# Substitutions in a minibinder against a CheY-like receiver domain

A methionine in a surface loop marked the site on this target, a CheY chemotaxis protein or CheY-like receiver domain from Atopomonas. The first helix of a 65-residue minibinder lay across it. All structures and binding effects described here were computed, and none was measured experimentally.

Target sequence: MSPTMRHFVLIEDNPLDIDLIQRAFARLGQAQALQVVASCSQARQLFAQWQNQEALPALILLDINLHGESGLDLLEELRAQPLTEHIPVVVLSSSQEHCDIKRAYRSGVNAYLQKPMEFAELRSLLAEIASFWGQHNITCH

Starting binder: SALRNLRRSYRDFVRQLRYLIELVPDPDSGESEESLVELFRNIMDYDGRNFLEALRDYIEEVRNQ

In silico complex, binder last:
């Protein structure tokens, strides 16, 4: 039996990417480890719930483009609060625009990844993320 | 910008179609024929629509300059 990975939050509004990422985690035997948040509004609600002493995720996978809003606003909000400032955040986005990458690192992102054009590469990338951030990385919380 | 949004939506649309095509021969995907057809329809309804909207926005921006 594979060890249970620590809990991740996916902030992603594209329903097809949500579906495919959930399938990739299920293939890893880690379906229960992924909590999906589909909007900035839902993300802020979740952040507020953490202030009420709930378990923090081991990683937030963050898309920058959230239906007319910027996920980088959420990153800045996380970094501005002591409770959440150390939660690892990895951007997984279609964008490689230099301004987005620069803003992400200025705001304290832990890594910036582009969604691969091939699904096999996406699955491999997610397996690497799950292994390092879910099992090996030591969190501050 | 409208052009940046158009390029992003194009990339997402093409990427999702490539993912679908890759799932067709993958026996480990667990996808039935019915499921793959439904996935294609959803790609058209979401990513295809987003691309069309971004294209219309770009045309409007260019013609209003």
């Amino acid at each position: 039996m594979s060890p249970t990975m620590r809990h991740f939050v996916l902030i992603e509004d594209n329903p097809l990417d949500i579906d495919l990422i959930q399938r990739a985690f299920a293939r890893l035997g880690q379906a229960q480890a992924l909590q999906v948040v589909a909007s900035c509004s839902q993300a802020r609600q979740l952040f507020a719930q953490w202030q009420n002493q709930e378990a923090l995720p081991a990683l937030i996978l963050l898309d920058i483009n959230l239906h007319g809003e910027s996920g980088l606003d959420l990153l800045e909000e996380l970094r501005a609060q002591p409770l959440t400032e150390h939660i690892p955040v990895v951007v997984l986005s279609s964008s490689q625009e230099h301004c987005d990458i620069k803003r992400a690192y200025r705001s304290g992102v832990n890594a910036y990844l582009q969604k691969p054009m091939e699904f096999a590469e996406l699955r491999s990338l997610l397996a690497e993320i799950a292994s390092f951030w879910g099992q090996h990385n030591i969190t501050c919380h | 910008s409208a052009l940046r949004n158009l390029r992003r939506s194009y990339r997402d649309f093409v990427r999702q179609l490539r993912y679908l095509i890759e799932l067709v021969p993958d026996p480990d995907s667990g996808e039935s024929e019915e499921s793959l057809v439904e996935l294609f329809r959803n790609i058209m309804d979401y990513d295809g629509r987003n691309f069309l909207e971004a294209l219309r926005d770009y045309i409007e921006e260019v013609r209003n300059q």

Each step modified the parent sequence, meaning the best design so far, and was judged against it. Substitutions were carried forward only when the prediction improved.

## Step 1. Arg15Glu and Asp28Arg

The binder's Arg15 formed a salt bridge with target Asp17 and lay against Met117 and the like-charged Lys115, while its Asp28 paired with target Arg27. Together, Arg15Glu and Asp28Arg seemed to hurt predicted binding badly. No reliable bound arrangement emerged. Each reversal could have turned attraction into repulsion, but their effects could not be separated.

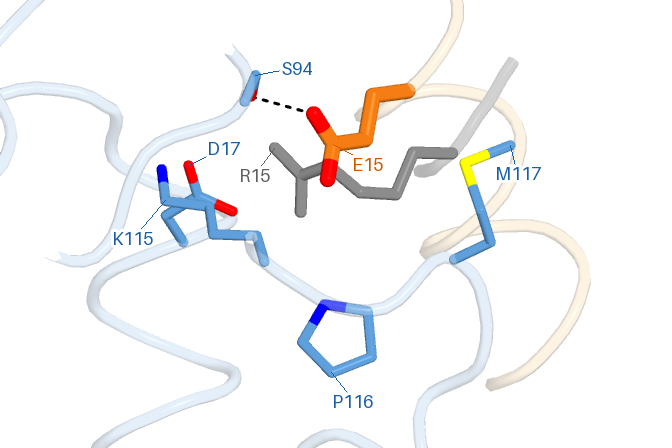
Arg15Glu beside target Asp17, Lys115 and Met117, with the old side chain in gray, the new one in orange and target residues in blue. Throughout, dashed lines are the polar contacts of just the one model drawn; some don't hold up in repeat predictions, and the text doesn't count them.

## Step 2. Tyr19Phe

The binder's Tyr19 sat among target Leu20, Met117, Glu118, Phe119 and Leu122, hydrogen bonding to the backbone of Pro116. With Tyr19Phe, predicted binding went down sharply. The phenylalanine kept the packing but had no hydroxyl to offer Pro116. That hydrogen bond probably mattered greatly, since a backbone group is costly to bury without a partner.

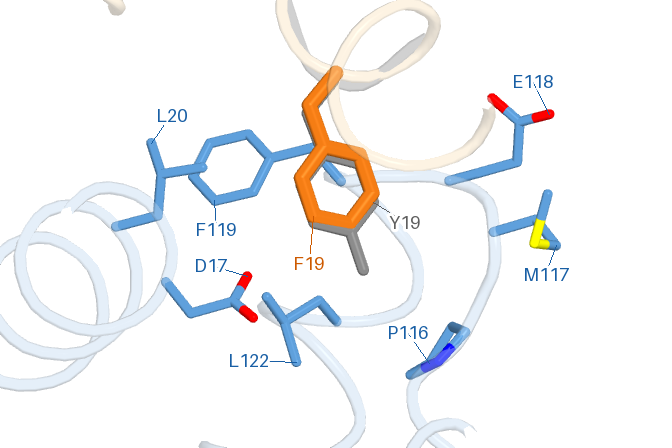
Tyr19Phe among target Leu20, Pro116, Met117 and Phe119.

## Step 3. Ser35Asp

Ser35, on the binder's second helix, only grazed target Arg23. After Ser35Asp, modelled recognition continued essentially unaltered, and the serine stayed. The aspartate made no lasting contact with the target, so a nearby opposite charge was apparently not enough to secure a salt bridge.

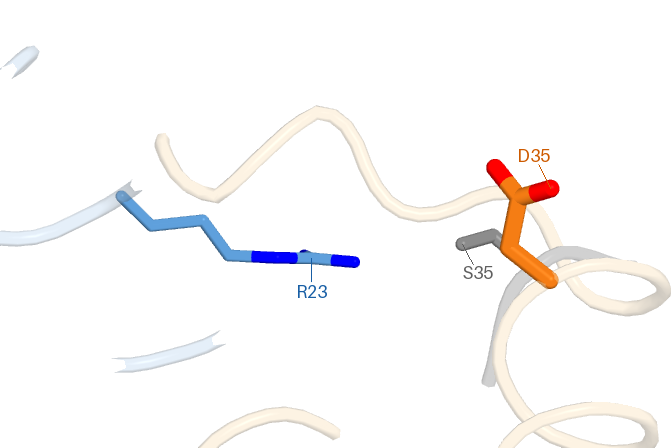
Ser35Asp near target Arg23.

## Step 4. Arg15Ser

Arg15Ser put a small polar residue in place of the binder arginine that reached target Asp17, Lys115 and Met117. What followed was a severe impairment of computed binding. The binder could not be placed with any certainty. Since no negative charge had been introduced, losing the arginine's charge and reach appeared sufficient to unsettle the complex.

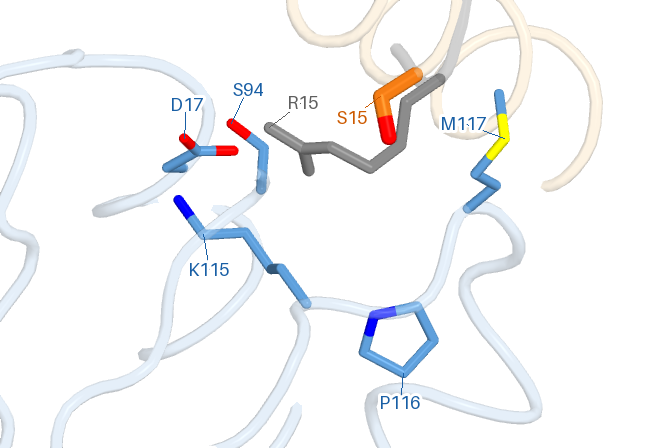
Arg15Ser with target Asp17, Lys115 and Met117.

## Step 5. Tyr19Trp

Tyr19Trp enlarged the binder ring that lay between target Leu20 and Phe119 and bonded to Pro116. Predicted binding deteriorated. Tryptophan hydrogen bonded to the backbones of Pro116 and Met117, and its packing shifted from Met117 to Lys115. Elsewhere, binder Arg15 gained a hydrogen bond to target Ser94, and binder Asp28 lost its salt bridge to Arg27. The indole may have met the backbone's need for a donor while fitting the space less well than tyrosine.

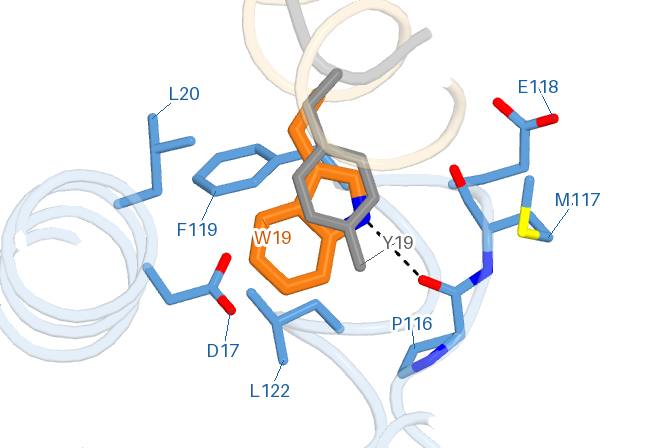
Tyr19Trp among target Leu20, Pro116, Met117 and Phe119.

## Step 6. Val14Ala and Glu22Arg

The binder's Val14 rested on target Met117. Its Glu22 lay against Phe119 and Ala120 and hydrogen bonded to their backbones, despite the nearby negative charge of Glu118. Val14Ala with Glu22Arg seemed to do serious harm in the prediction.

Alanine scarcely reached Met117, and arginine traded the backbone bonds for a salt bridge to Glu118. Binder Gln16 gained a hydrogen bond to target Asn14, while binder Asp26 lost its pairing with Arg123. Either substitution could have been responsible, and the new salt bridge did not rescue the pair.

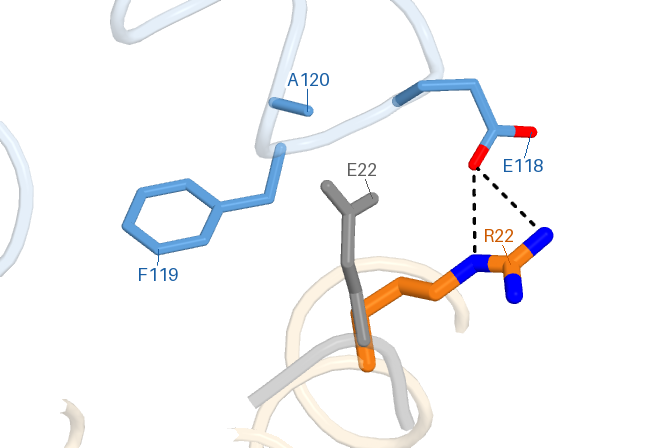
Glu22Arg beside target Glu118, Phe119 and Ala120.

## Step 7. Arg15Val

Arg15Val placed a short, branched hydrocarbon where the binder's arginine had paired with target Asp17 and covered Met117. Predicted binding fell steeply. Again no dependable complex was obtained. Hydrophobicity alone apparently could not replace a long side chain ending in a positive charge.

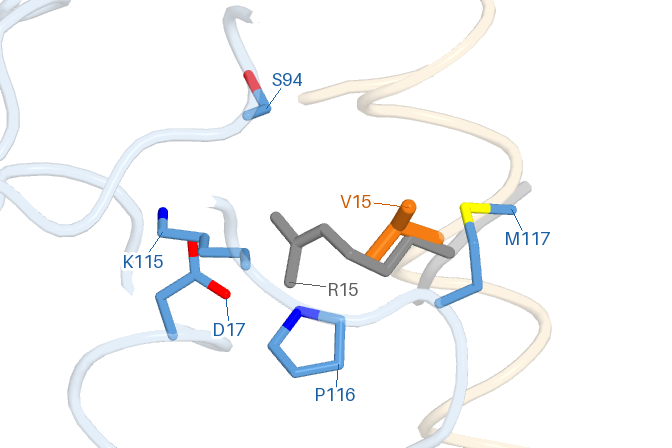
Arg15Val with target Asp17, Lys115 and Met117.

## Step 8. Tyr19His

Tyr19His offered a smaller, more polar ring for the binder tyrosine's contacts with target Leu20 and the stretch from Pro116 to Leu122. Modelled recognition deteriorated greatly. Histidine bonded to the Pro116 and Met117 backbones but no longer packed against Met117 or Leu122, and binder Asp26 lost its salt bridge to Arg123. Taken with phenylalanine and tryptophan, this suggested that the position needed both a donor and a ring of the right size.

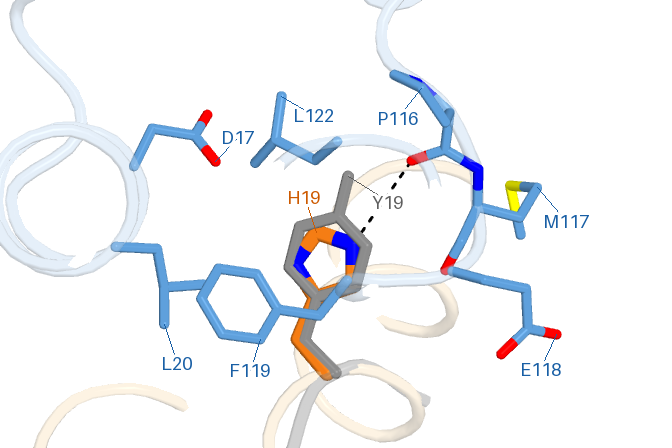
Tyr19His among target Leu20, Pro116, Met117 and Leu122.

## Step 9. Gln16Glu and Asp47Thr

The binder's Gln16 touched target Leu16 and hydrogen bonded to Asp17, while its Asp47 bonded to target Asn14. Gln16Glu and Asp47Thr had no net effect on computed binding, and neither was kept. Glutamate took up a bond to Asn14 and packed against target Leu16 and Leu20, but brought negative charge close to Asp17. Threonine only brushed Asn14 and Leu16. Binder Arg15 and Tyr19 gained packing on Pro116, while Asp28 lost its salt bridge. Gains and losses may have cancelled.

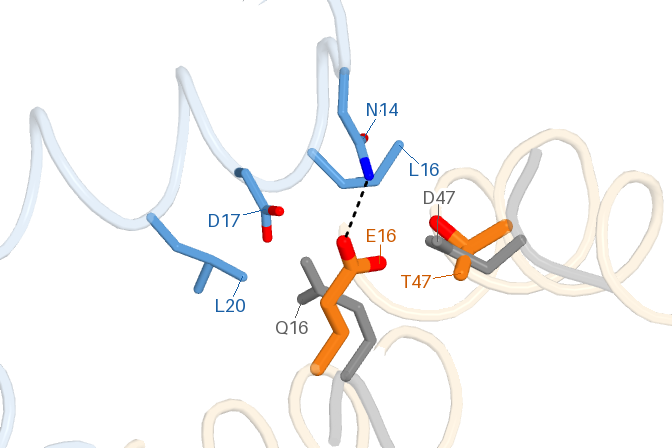
Gln16Glu and Asp47Thr near target Asn14, Leu16, Asp17 and Leu20.

## Step 10. Asp26Lys and Ile43Met

Asp26, in the binder's loop, paired with target Arg123, and binder Ile43 rested on target Leu16. After Asp26Lys and Ile43Met, predicted binding remained comparable, so the parent stood. Lysine found no steady partner, while methionine preserved the leucine contact. Binder Leu20 also reached target Leu16, and binder Gln16 bonded to Asn14. The loop salt bridge was either dispensable or offset by these changes.

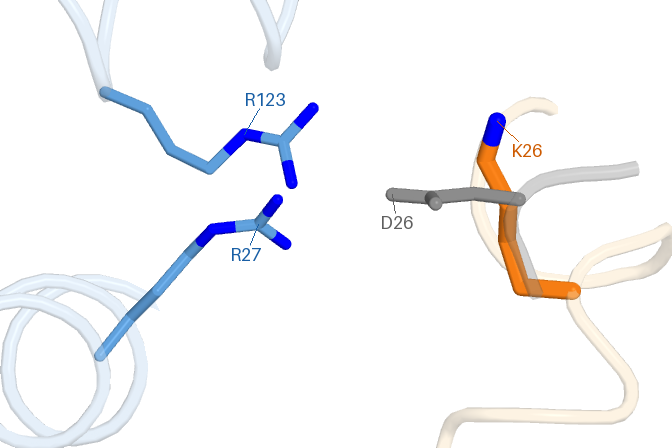
Asp26Lys near target Arg27 and Arg123.

## Step 11. Asp12Glu

Asp12Glu lengthened the binder side chain that hydrogen bonded to target Ser94. The change seemed to hurt modelled binding. Glutamate still touched Ser94 but lost the hydrogen bond, and binder Val14 came away from Met117. The extra methylene probably carried the carboxylate past its best position.

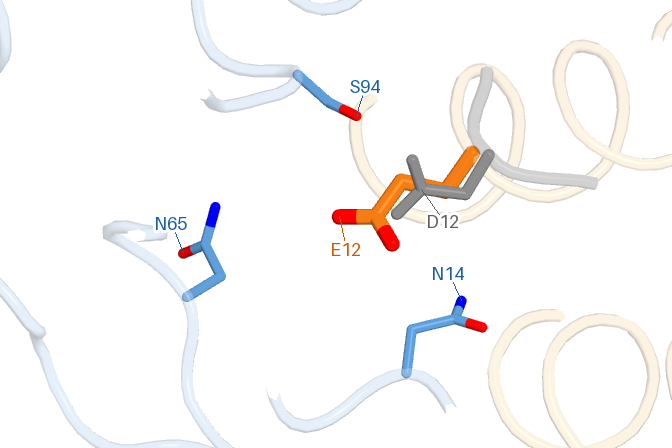
Asp12Glu with target Asn14, Asn65 and Ser94.

## Step 12. Gln16His

Gln16His put a ring where the binder's glutamine touched target Leu16 and bonded to Asp17. Predicted binding went up, and this design became the parent sequence.

Histidine kept the hydrogen bond while packing against target Leu16, Asp17 and Leu20. Binder Tyr19 gained contact with Pro116, and binder Tyr46 with target Leu16. These gains came despite binder Asp12 approaching Asp17, and despite the loss of the binder's Asp28 salt bridge and Asp47 hydrogen bond. A flat ring able to donate a hydrogen bond plausibly suited an aspartate flanked by leucines. Glutamate had also reached both leucines, but carried the same charge as the aspartate.

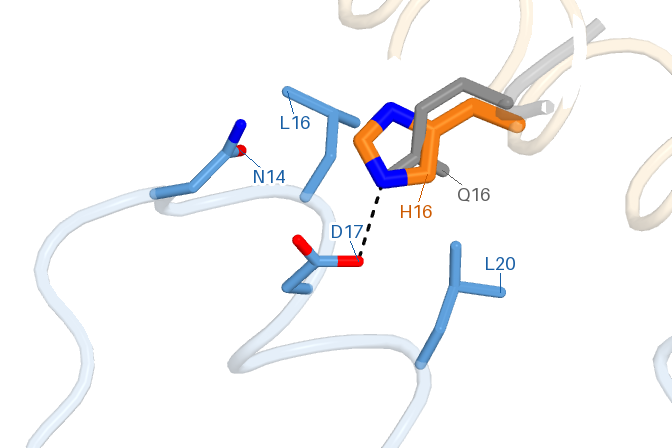
Gln16His against target Leu16, Asp17 and Leu20.

## Step 13. Glu22Ser

Glu22Ser shortened the binder residue that bonded to the backbones of target Phe119 and Ala120, close to Glu118. Modelled recognition continued much as before, and glutamate was retained. Serine made only glancing contact with Phe119. Relief of the repulsion from Glu118 may have balanced the lost hydrogen bonds.

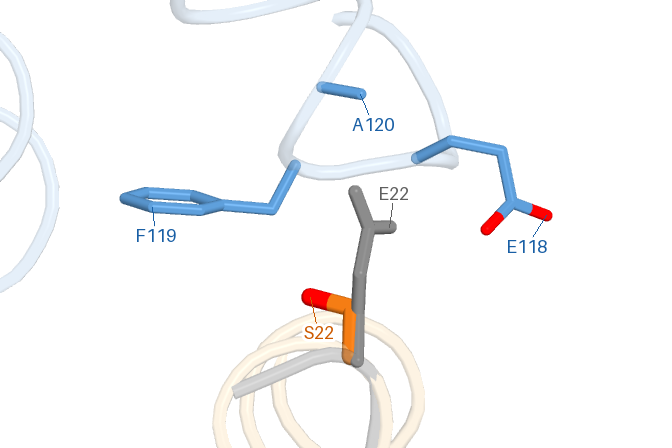
Glu22Ser beside target Glu118, Phe119 and Ala120.

## Step 14. Arg15Lys and Leu39Phe

The binder's Arg15 paired with target Asp17 and lay against Lys115 and Met117, while its Leu39 skimmed target Leu16, Asp19, Leu20 and Arg23. Arg15Lys and Leu39Phe together impaired computed binding.

Lysine kept the salt bridge and the Met117 contact but no longer packed against Lys115. Phenylalanine settled on both target leucines, while binder His16 lost its packing on Asp17 and binder Tyr46 left target Leu16. A long cation seemed enough to preserve a defined complex. The decline could have come from losing the guanidinium, from crowding by the ring, or both.

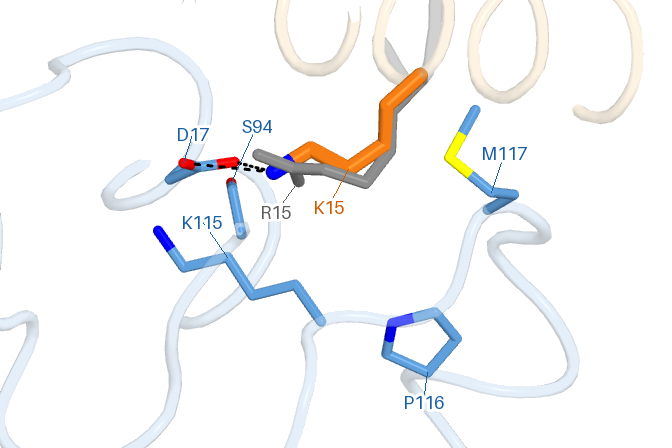
Arg15Lys with target Asp17, Lys115 and Met117.

## Step 15. Val14Tyr

Val14Tyr added bulk to a binder residue resting on target Met117. Predicted binding remained comparable, and valine stayed. Tyrosine touched the same methionine and found no further partner, suggesting an open edge with room for a ring but little reward for one.

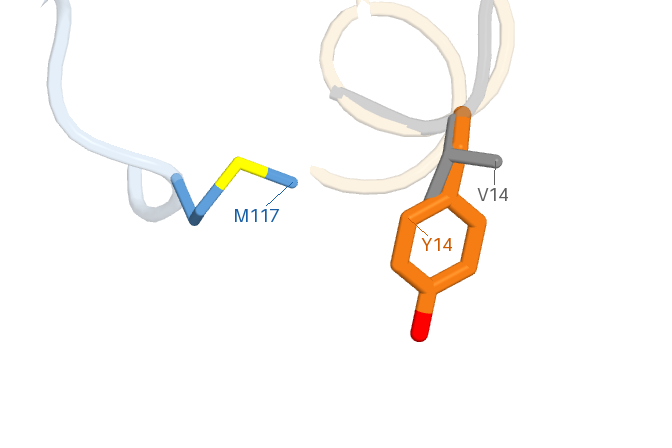
Val14Tyr beside target Met117.

## Step 16. Arg15Glu and Glu22Phe

Arg15Glu reversed the binder charge facing target Asp17, and Glu22Phe replaced the carboxylate that bonded to the Phe119 and Ala120 backbones. The pair seemed to damage predicted binding severely. No trustworthy bound model resulted. Serine or valine at position 15 had done the same alone, so losing the arginine was a sufficient explanation, and little could be learned about the phenylalanine.

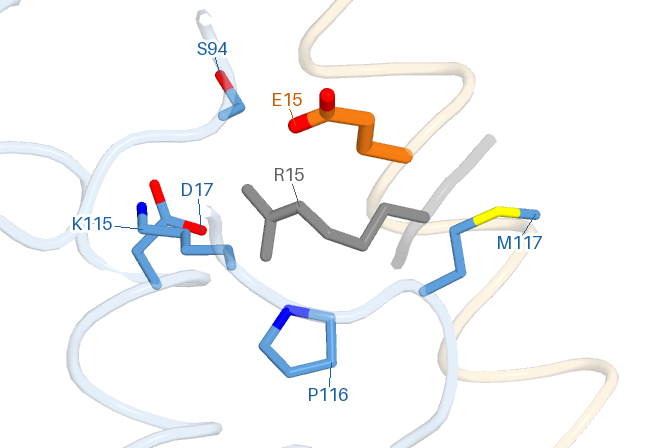
Arg15Glu with target Asp17, Lys115 and Met117.

## Step 17. Glu22Ile

Glu22Ile made the binder residue facing target Glu118, Phe119 and Ala120 hydrophobic. Computed binding went down. Isoleucine held no stable contact with the target. Serine had also given up the backbone bonds, without penalty, so their loss alone did not explain the result. A branched, nonpolar group may have been a poor neighbour for backbone that otherwise bonded to glutamate or water.

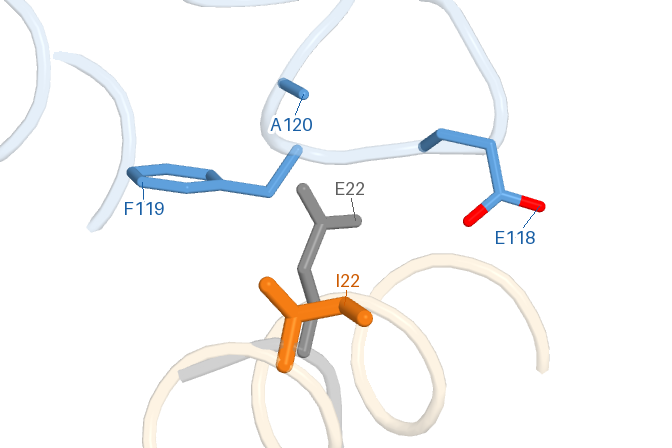
Glu22Ile beside target Glu118, Phe119 and Ala120.

## Step 18. Arg18Ile and Glu31Val

The binder's Arg18 formed a salt bridge with target Glu118, and its Glu31 formed another with target Arg23. With Arg18Ile and Glu31Val, modelled recognition deteriorated. Isoleucine packed against Met117 and Glu118, and valine against Arg23. Binder Asp47 regained its bond to Asn14, while binder Tyr46 lost target Leu16. Nonpolar contact was probably a poor exchange for charge pairing, although the cost could not be assigned to either position.

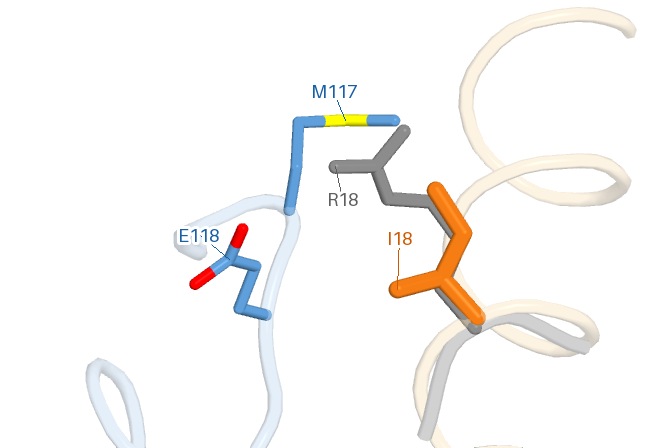
Arg18Ile beside target Met117 and Glu118.

## Step 19. Asp28Gly and Ser35Asp

In this parent, binder Asp28 only brushed target Arg27, and binder Ser35 only brushed Arg23. Asp28Gly and Ser35Asp together enhanced predicted binding, and both were kept.

Glycine remained marginal to the interface, but Asp35 now formed a salt bridge with Arg23. Binder Glu31 added packing on that arginine, and binder Asp26 gained a backbone hydrogen bond with Arg27. Binder Glu22 shifted its packing from Ala120 to Glu118. Glycine may have let the loop settle against the arginines. Ser35Asp alone had been neutral in the earlier parent, so the gain could not be credited to either substitution separately.

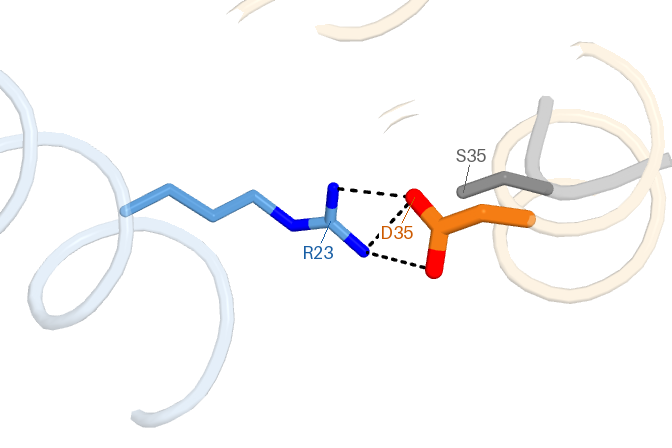
Ser35Asp beside target Arg23.

## The final design

The best design carried Gln16His, Asp28Gly and Ser35Asp. It was predicted to bind far better than the starting binder, with a confidently modelled interface.

Final binder: SALRNLRRSYRDFVRHLRYLIELVPDPGSGESEEDLVELFRNIMDYDGRNFLEALRDYIEEVRNQ

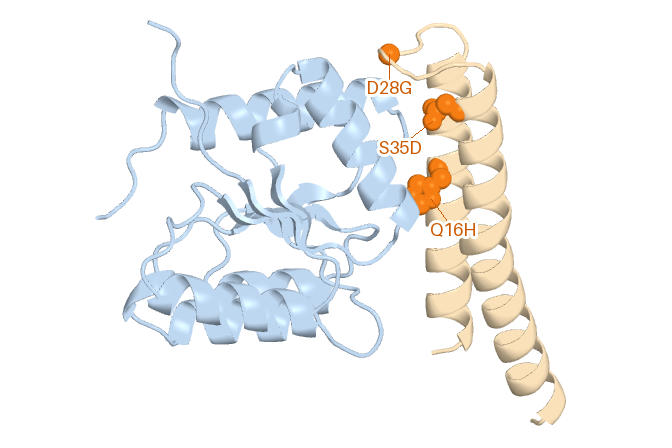
The whole final complex, with the target in pale blue, the binder in pale orange and side chains differing from the start as orange spheres.

## What the predictions favored

The binder's first helix carried the core of the interface. The predictions favored arginine at position 15, reaching target Asp17 while lying against Met117, and tyrosine at 19, filling the space by Leu20 and Phe119 while bonding to the Pro116 backbone. They preferred histidine at binder position 16, against target Asp17 and its neighbouring leucines, and the shorter aspartate at 12, opposite Ser94.

Around this core, the best model paired binder Arg18 with target Glu118, and the binder's acidic residues at 26, 31 and 35 with the target's Arg23, Arg27 and Arg123, with glycine at binder position 28. The evidence for these came from combined substitutions and was less certain. Binder position 14 tolerated tyrosine, and 22 accepted glutamate or serine.

The predictions argued most strongly against a short or acidic residue at binder position 15 and against any of the other rings tried at 19. They also disfavored lengthening Asp12, placing isoleucine at 22, and trading the charges at 18 and 31 together for hydrophobic side chains.